# Mutating a minibinder against an Enterococcus faecium pyruvyl transferase family protein

The target was a polysaccharide pyruvyl transferase family protein from Enterococcus faecium, possibly a single domain of it.

Target sequence: MGSLSKKPDNIDENYILSFFLTNPPKDTVDVLDKVAKDLKIGVLTLDASWEYFQDITPNHFVYLISHARMIYTDSFHCTVFSLLFGKPVVVFDRFDSEKMNSRLSTLLNKVNKAHFWVGKKADEAMIRAIASEPEYDIDKLMVSERECVKAYLKEYLQ

Starting minibinder: GPKMTPEEAFEEAKYLAEKIKEEAKSEEEALRFLEKMYQYFYKKTGDKKFAFKLFILAMKIVEDNQ

A model of the two together, with the target as the first chain:
Amino acid sequence: MGSLSKKPDNIDENYILSFFLTNPPKDTVDVLDKVAKDLKIGVLTLDASWEYFQDITPNHFVYLISHARMIYTDSFHCTVFSLLFGKPVVVFDRFDSEKMNSRLSTLLNKVNKAHFWVGKKADEAMIRAIASEPEYDIDKLMVSERECVKAYLKEYLQ
Amino acid sequence: GPKMTPEEAFEEAKYLAEKIKEEAKSEEEALRFLEKMYQYFYKKTGDKKFAFKLFILAMKIVEDNQ
Repeated sequence: MGSLSKKPDNIDENYILSFFLTNPPKDTVDVLDKVAKDLKIGVLTLDASWEYFQDITPNHFVYLISHARMIYTDSFHCTVFSLLFGKPVVVFDRFDSEKMNSRLSTLLNKVNKAHFWVGKKADEAMIRAIASEPEYDIDKLMVSERECVKAYLKEYLQ
Repeated sequence: GPKMTPEEAFEEAKYLAEKIKEEAKSEEEALRFLEKMYQYFYKKTGDKKFAFKLFILAMKIVEDNQ
């Protein structure tokens, strides 16, 4: 975690992290931006066009998730880390695939966060409900189920 | 020329991503491999934007069919 969690310079301390592996359509981006604007929280987009923080690299990935107010993503890795840090996360299906991501659905159901999964449609009411949730402790929520989530992270050290 | 073209870099990134998918034993190990791949392409190209684009492509591949 230490080598994977370096603090980038010159970022706002209150932000929504946006991390997508595929390209959400404009109407989805507009809804996500509208929710962020109404919360008075900026969206920090981690992609190849990240110009304000040219020194931000993949090794900041874990830090940015752990310190975000909430996350927008279609990434399994990003979702796993978001859950481990107890963050509200809006989870989309990939926009270049017609299939539901069964790994994500299984994971979210096991931790009683199935409502974080919004599919491909930016349902504003669902997103706002997610945004209103407090941070949580995954260990407390699903003690008997936490092994599924943590198995993905403990392979080397057991 | 002998310098890696963008097309060659995309093909190498796809190959490395498939190897990461096959060999990584955890999400943390996969992320570490992806970070090393980013540094490799940044060193070879001097282009952070391009190297990060390859990181995104590779992560997408690693997450496919899982």

Nothing was measured in the lab; every structure and outcome here was a computed prediction.

## Proline for Glu29, glutamate for Phe52

The first design put proline in place of Glu29, a helix 2 residue with no lasting target contact, and glutamate in place of Phe52, which lay in helix 3 against the target's Leu46, Asp47 and Pro58. It was likely a poorer binder than the start, and could not be placed reliably. Proline may have strained the helix, or glutamate may have been repelled by Asp47.

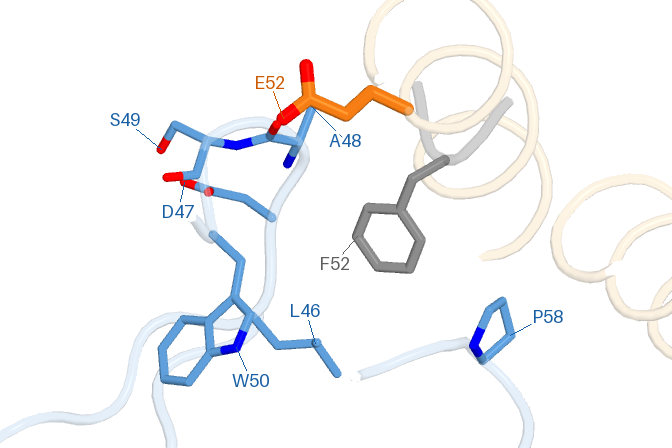
Glutamate in place of Phe52, overlaid on the earlier pose near target Leu46, Asp47 and Pro58, with the old side chain gray, the new orange and target residues blue. Only one of the repeated predictions is pictured each time, with dashes for its possible hydrogen bonds; some don't hold up in repeat predictions, and the text doesn't count them.

## Valine for Leu31, aspartate for Glu35

Valine replaced Leu31, which touched target Leu4, Phe61 and Phe81, and aspartate replaced Glu35, which touched Pro58 and Asn59. Predicted binding was about flat, so neither was kept. The shorter residues let go of Phe61 and Asn59, but the binder's Met59 reached Phe61, perhaps compensating.

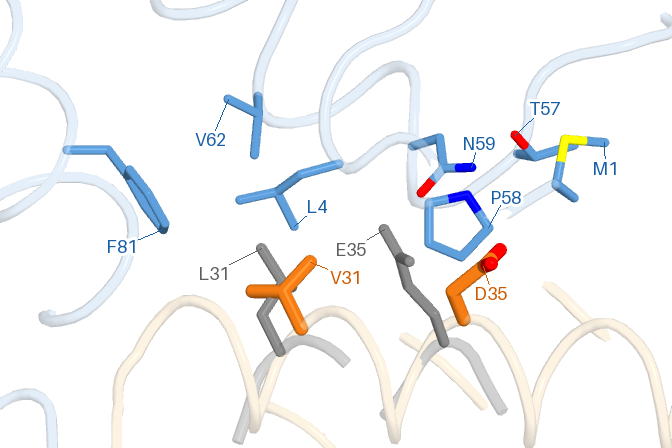
Valine and aspartate in place of Leu31 and Glu35, with target Leu4, Pro58, Asn59 and Phe81.

## Serine for Ala30, valine for Phe52

Serine replaced Ala30, which only grazed target His77, and valine replaced Phe52, beside Leu46, Asp47 and Pro58. This design performed better than the start in the prediction and became the current lead. Ser30 hydrogen-bonded to His77, while Val52 met target Ala48 and Phe53. Either the added polar contact or the smaller hydrophobe could have been responsible.

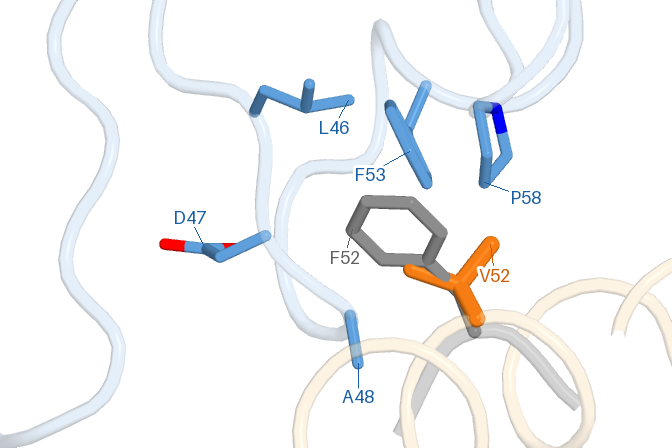
Valine in place of Phe52, with target Asp47, Ala48, Phe53 and Pro58.

## Proline for Glu27

The binder's Glu27 touched target Phe76 and Tyr156, hydrogen-bonded to His77 and formed a salt bridge with Arg103. With proline introduced, the computed verdict was improvement, and this became the current lead. Pro27 gave up those polar bonds and rested against Val80 and Tyr156. Its ring probably suited that nonpolar surface, and proline is often comfortable at the start of a helix, where this position appeared to lie.

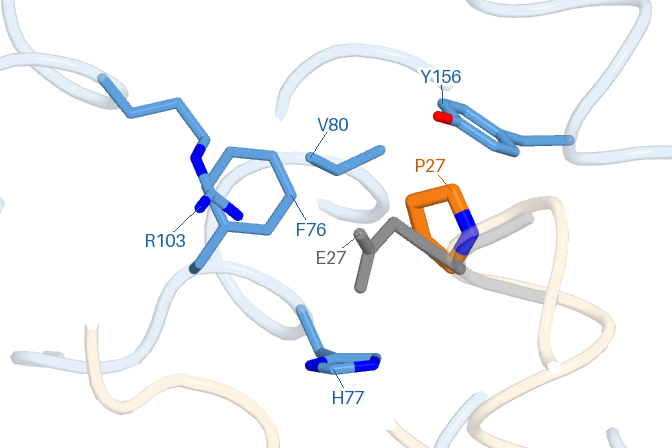
Proline in place of Glu27, with target His77, Val80, Arg103 and Tyr156.

## Methionine for Tyr38, aspartate for Lys60

Methionine replaced Tyr38, which leaned on target Thr57 and Pro58. Aspartate replaced Lys60, which touched Leu21, made a backbone hydrogen bond with Arg94 despite their like charges, and formed a salt bridge with Asp96. The predicted outcome was a steep decline, with no dependable binding mode. Reversing the charge near Asp96 and removing the ring from Pro58 were both plausible causes.

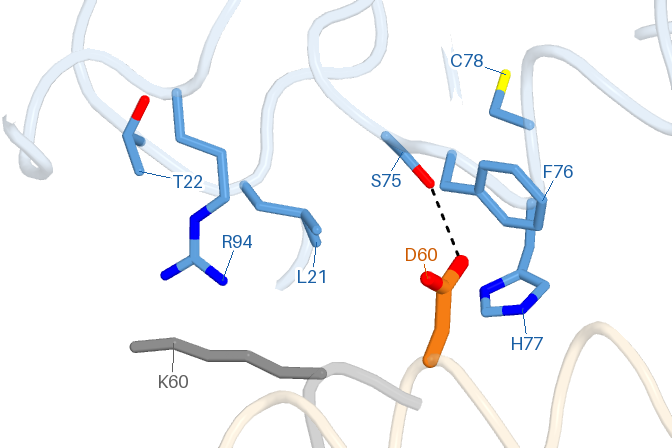
Aspartate in place of Lys60, with target Leu21, Thr22 and Arg94.

## Serine for Asp64

Asp64, in the binder's tail after helix 3, formed a salt bridge with target Arg94. Serine in its place probably impaired recognition severely. Ser64 merely brushed Tyr156, and the binder's Lys60 stopped resting against Leu21 and Arg94. The binder's Glu63 picked up a salt bridge to Arg94, but that apparently could not substitute for a charge at position 64.

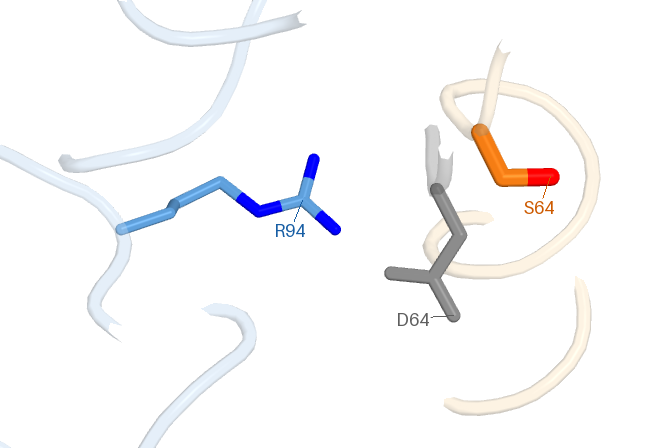
Serine in place of Asp64, with target Arg94.

## Threonine for Glu63

The binder's Glu63, in helix 3, lay against target Leu21 and hydrogen-bonded to Ser75, His77 and the backbone of Phe76 and His77. Threonine in its place gave what was likely a far poorer binder than the current lead, with no trustworthy pose. A short, neutral side chain presumably could not reach and satisfy that cluster of donors.

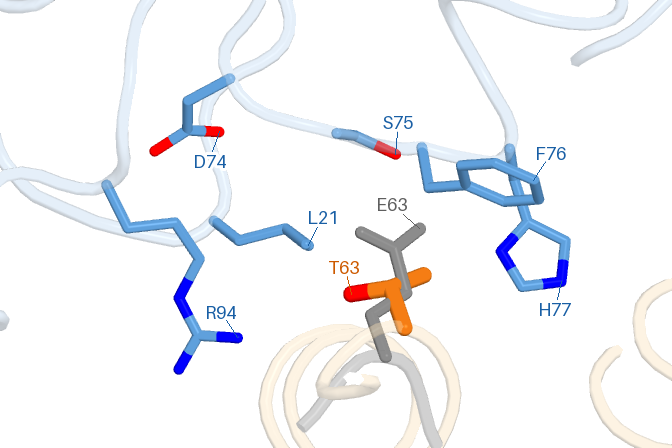
Threonine in place of Glu63, overlaid on the earlier pose near target Ser75, Phe76 and His77.

## Valine for Arg32

Valine went in place of Arg32, a helix 2 residue that touched target Leu4. The predicted call on binding was roughly flat, and arginine stayed. Val32 made only glancing contact with Met1 and Leu4, suggesting that this spot by the target's N-terminus contributed little.

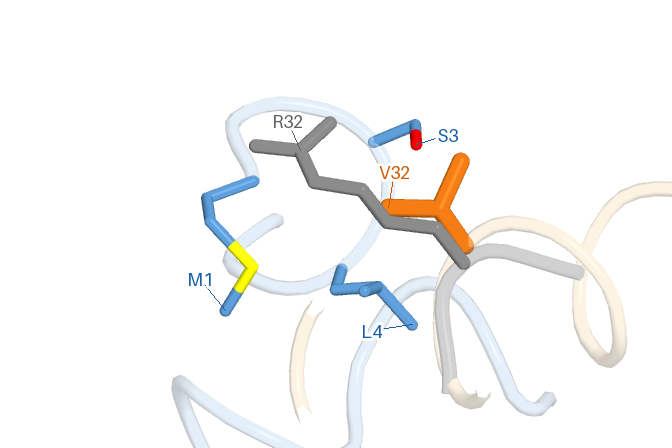
Valine in place of Arg32, with target Met1 and Leu4.

## Arginine for Glu63

Arginine replaced Glu63, the binder's hydrogen-bond partner for target Ser75, Phe76 and His77. In the model, this design performed far worse than the current lead and found no convincing placement. Arginine had ample length but offered donors and positive charge to a site that, as threonine also suggested, seemed to need a carboxylate.

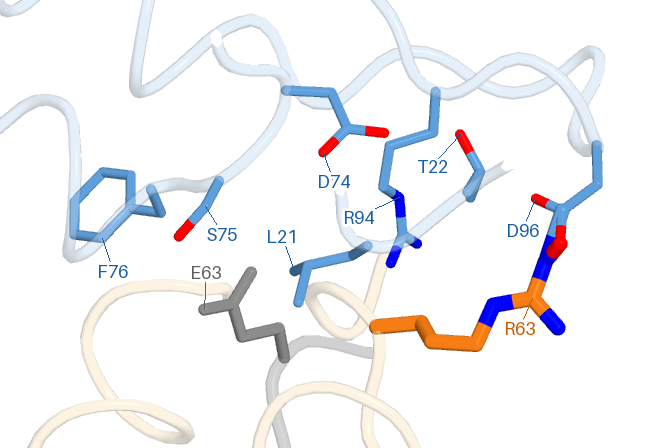
Arginine in place of Glu63, with target Asp74, Ser75, Phe76 and Arg94.

## Arginine for Phe55, phenylalanine for Glu63

This design put arginine in place of Phe55, which contacted target Pro58, and phenylalanine in place of Glu63, bonded to the Ser75 to His77 stretch. The computed verdict was severe impairment, with the complex left uncertain. Given the earlier single mutations, losing Glu63 could have been enough, so little could be concluded about Arg55.

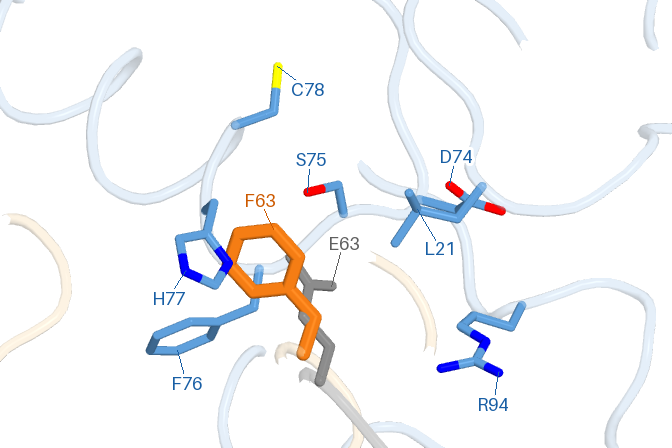
Phenylalanine in place of Glu63, overlaid on the earlier pose near target Ser75, Phe76 and His77.

## Glutamate for Lys53

Glutamate replaced Lys53, a helix 3 residue with no persistent target contact in the current lead. The predicted outcome was an improvement, and the mutation was carried forward. Glu53 itself only skimmed target Ala48, which hardly explained the gain. Elsewhere, the binder's Lys48 hydrogen-bonded to the backbone of target Ile56, its Lys49 met Ala48 and its Gln39 settled against Asn59, so the effect may have been indirect.

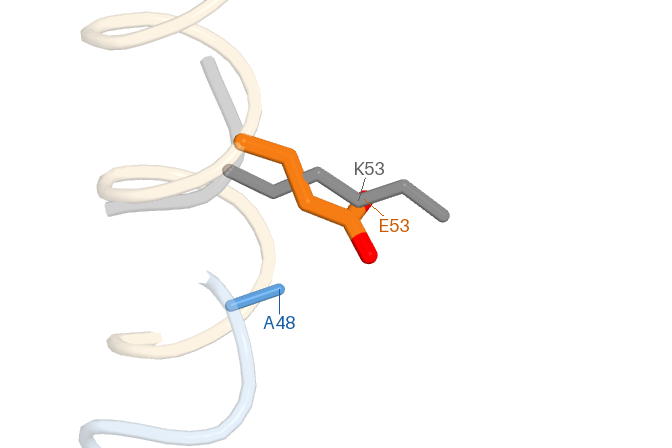
Glutamate in place of Lys53, with target Ala48.

## Phenylalanine for Ile56

The binder's Ile56 sat against target Leu21 and Asp47. According to the model, phenylalanine there probably did serious harm to recognition. The ring reached Phe19, Leu46, Asp47 and Ala48 but left Leu21, and the recently gained contacts of binder Gln39, Lys48 and Lys49 disappeared. The extra bulk may have levered the binder out of its seat.

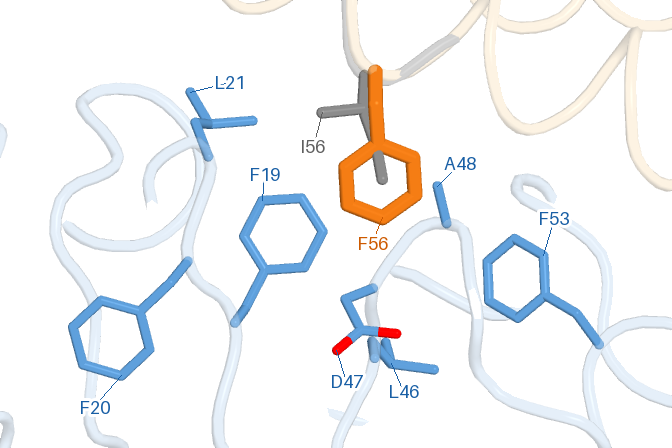
Phenylalanine in place of Ile56, with target Phe19, Leu21, Leu46, Asp47 and Ala48.

## Asparagine for Asp64

Asparagine went in place of Asp64, the salt-bridge partner of target Arg94. This was likely a much poorer binder than the current lead. Asn64 still hydrogen-bonded to Arg94, but binder Gln39 and Lys48 lost contacts farther off. Since asparagine has nearly aspartate's shape, the missing charge was the likeliest cause, as with serine.

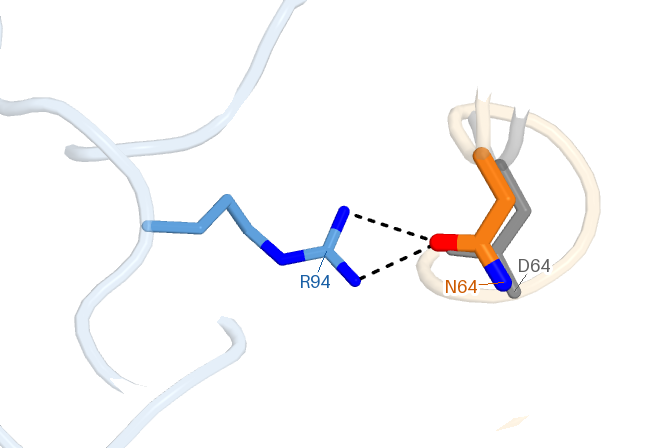
Asparagine in place of Asp64, with target Arg94.

## Histidine for Tyr38, asparagine for Asp64

Histidine replaced Tyr38, beside target Thr57 and Pro58, while asparagine replaced Asp64, paired with Arg94. Predicted binding was sharply down. His38 made no stable contact, binder Val52 slipped off Pro58, and Asn64 held Arg94 only by a hydrogen bond. Asparagine alone had already been costly, so histidine's share remained unclear.

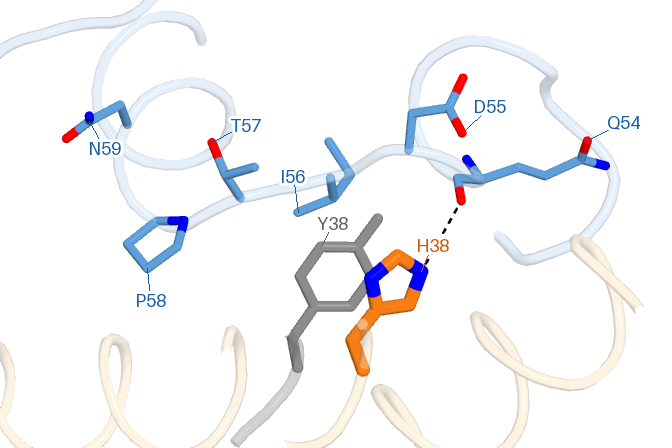
Histidine in place of Tyr38, with target Thr57, Pro58 and Asn59.

## Aspartate for Gln39

Aspartate replaced Gln39, which lay in helix 2 against target Asn59 and hydrogen-bonded to it. The design was predicted to outperform the current lead and took its place. Asp39 kept the hydrogen bond, possibly as a stronger, charged acceptor. More distant shifts may also have mattered: binder Pro27 reached Leu157, and Glu63 gained a backbone hydrogen bond with Arg103 as Gln66 released it.

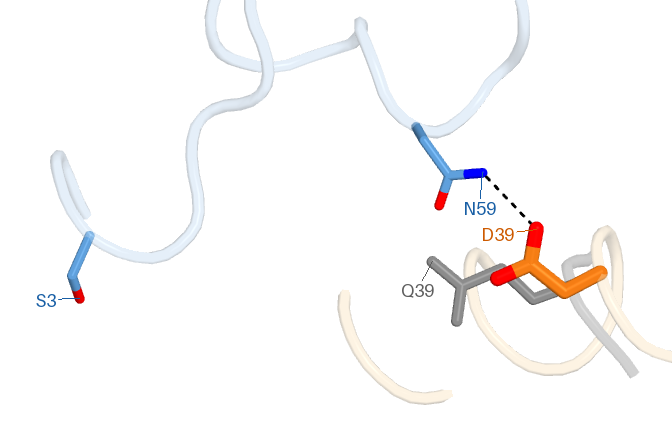
Aspartate in place of Gln39, with target Ser3 and Asn59.

## Asparagine for Asp64, with Asp39 present

In the current lead, Asp64 still formed its salt bridge with target Arg94, and asparagine was again put in its place. The computed verdict was heavy impairment. Asn64 hydrogen-bonded to Arg94 and binder Glu63 took up a salt bridge with it, while Lys60 lost its backbone bond there. Again, a neutral residue seemed unable to do aspartate's job.

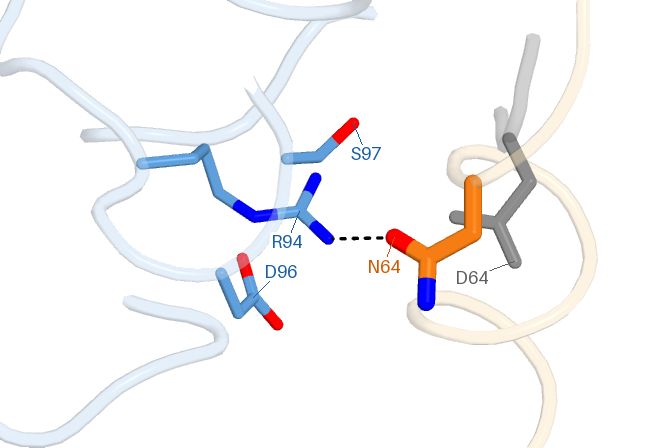
Asparagine in place of Asp64, with target Arg94, Asp96 and Ser97.

## What the target wanted

The best design carried Pro27, Ser30, Asp39, Val52 and Glu53. Its interface was confidently modelled, and it was predicted to bind far better than the start.

Final minibinder: GPKMTPEEAFEEAKYLAEKIKEEAKSPEESLRFLEKMYDYFYKKTGDKKFAVELFILAMKIVEDNQ

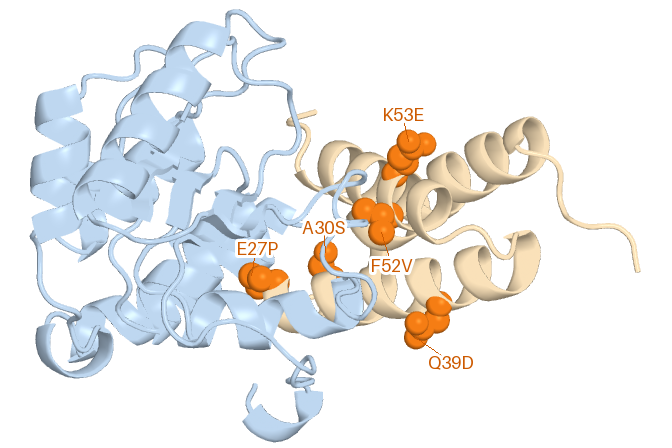
The final complex, with the target pale blue, the binder pale orange and the side chains that differ from the start as orange spheres.

The predictions most clearly favored two acidic binder residues: glutamate at 63, hydrogen-bonding to the target's Ser75 to His77 stretch, and aspartate at 64, paired with Arg94. Every design that replaced either fared far worse, even with a substitute as similar as asparagine at 64.

Beside those anchors, they favored a hydrophobic face, with binder Leu31, Val52, Phe55, Ile56 and Met59 covering target Phe19, Leu21, Pro58, Phe61 and Phe81. Isoleucine was preferred to a bulky ring at 56, and proline to glutamate at 27, against target Val80. Around the edge, aspartate at 39, facing Asn59, and glutamate at 53, near Ala48, each helped. Serine at 30, bonded to His77, and valine at 52 were supported only as a pair.

Binder positions 31, 32 and 35 tolerated the shorter side chains tried, without predicted gain. Tyr38 against target Pro58 and Lys60 paired with target Asp96 looked worth keeping, and Pro29 and Glu52 worth avoiding, though none was tested alone.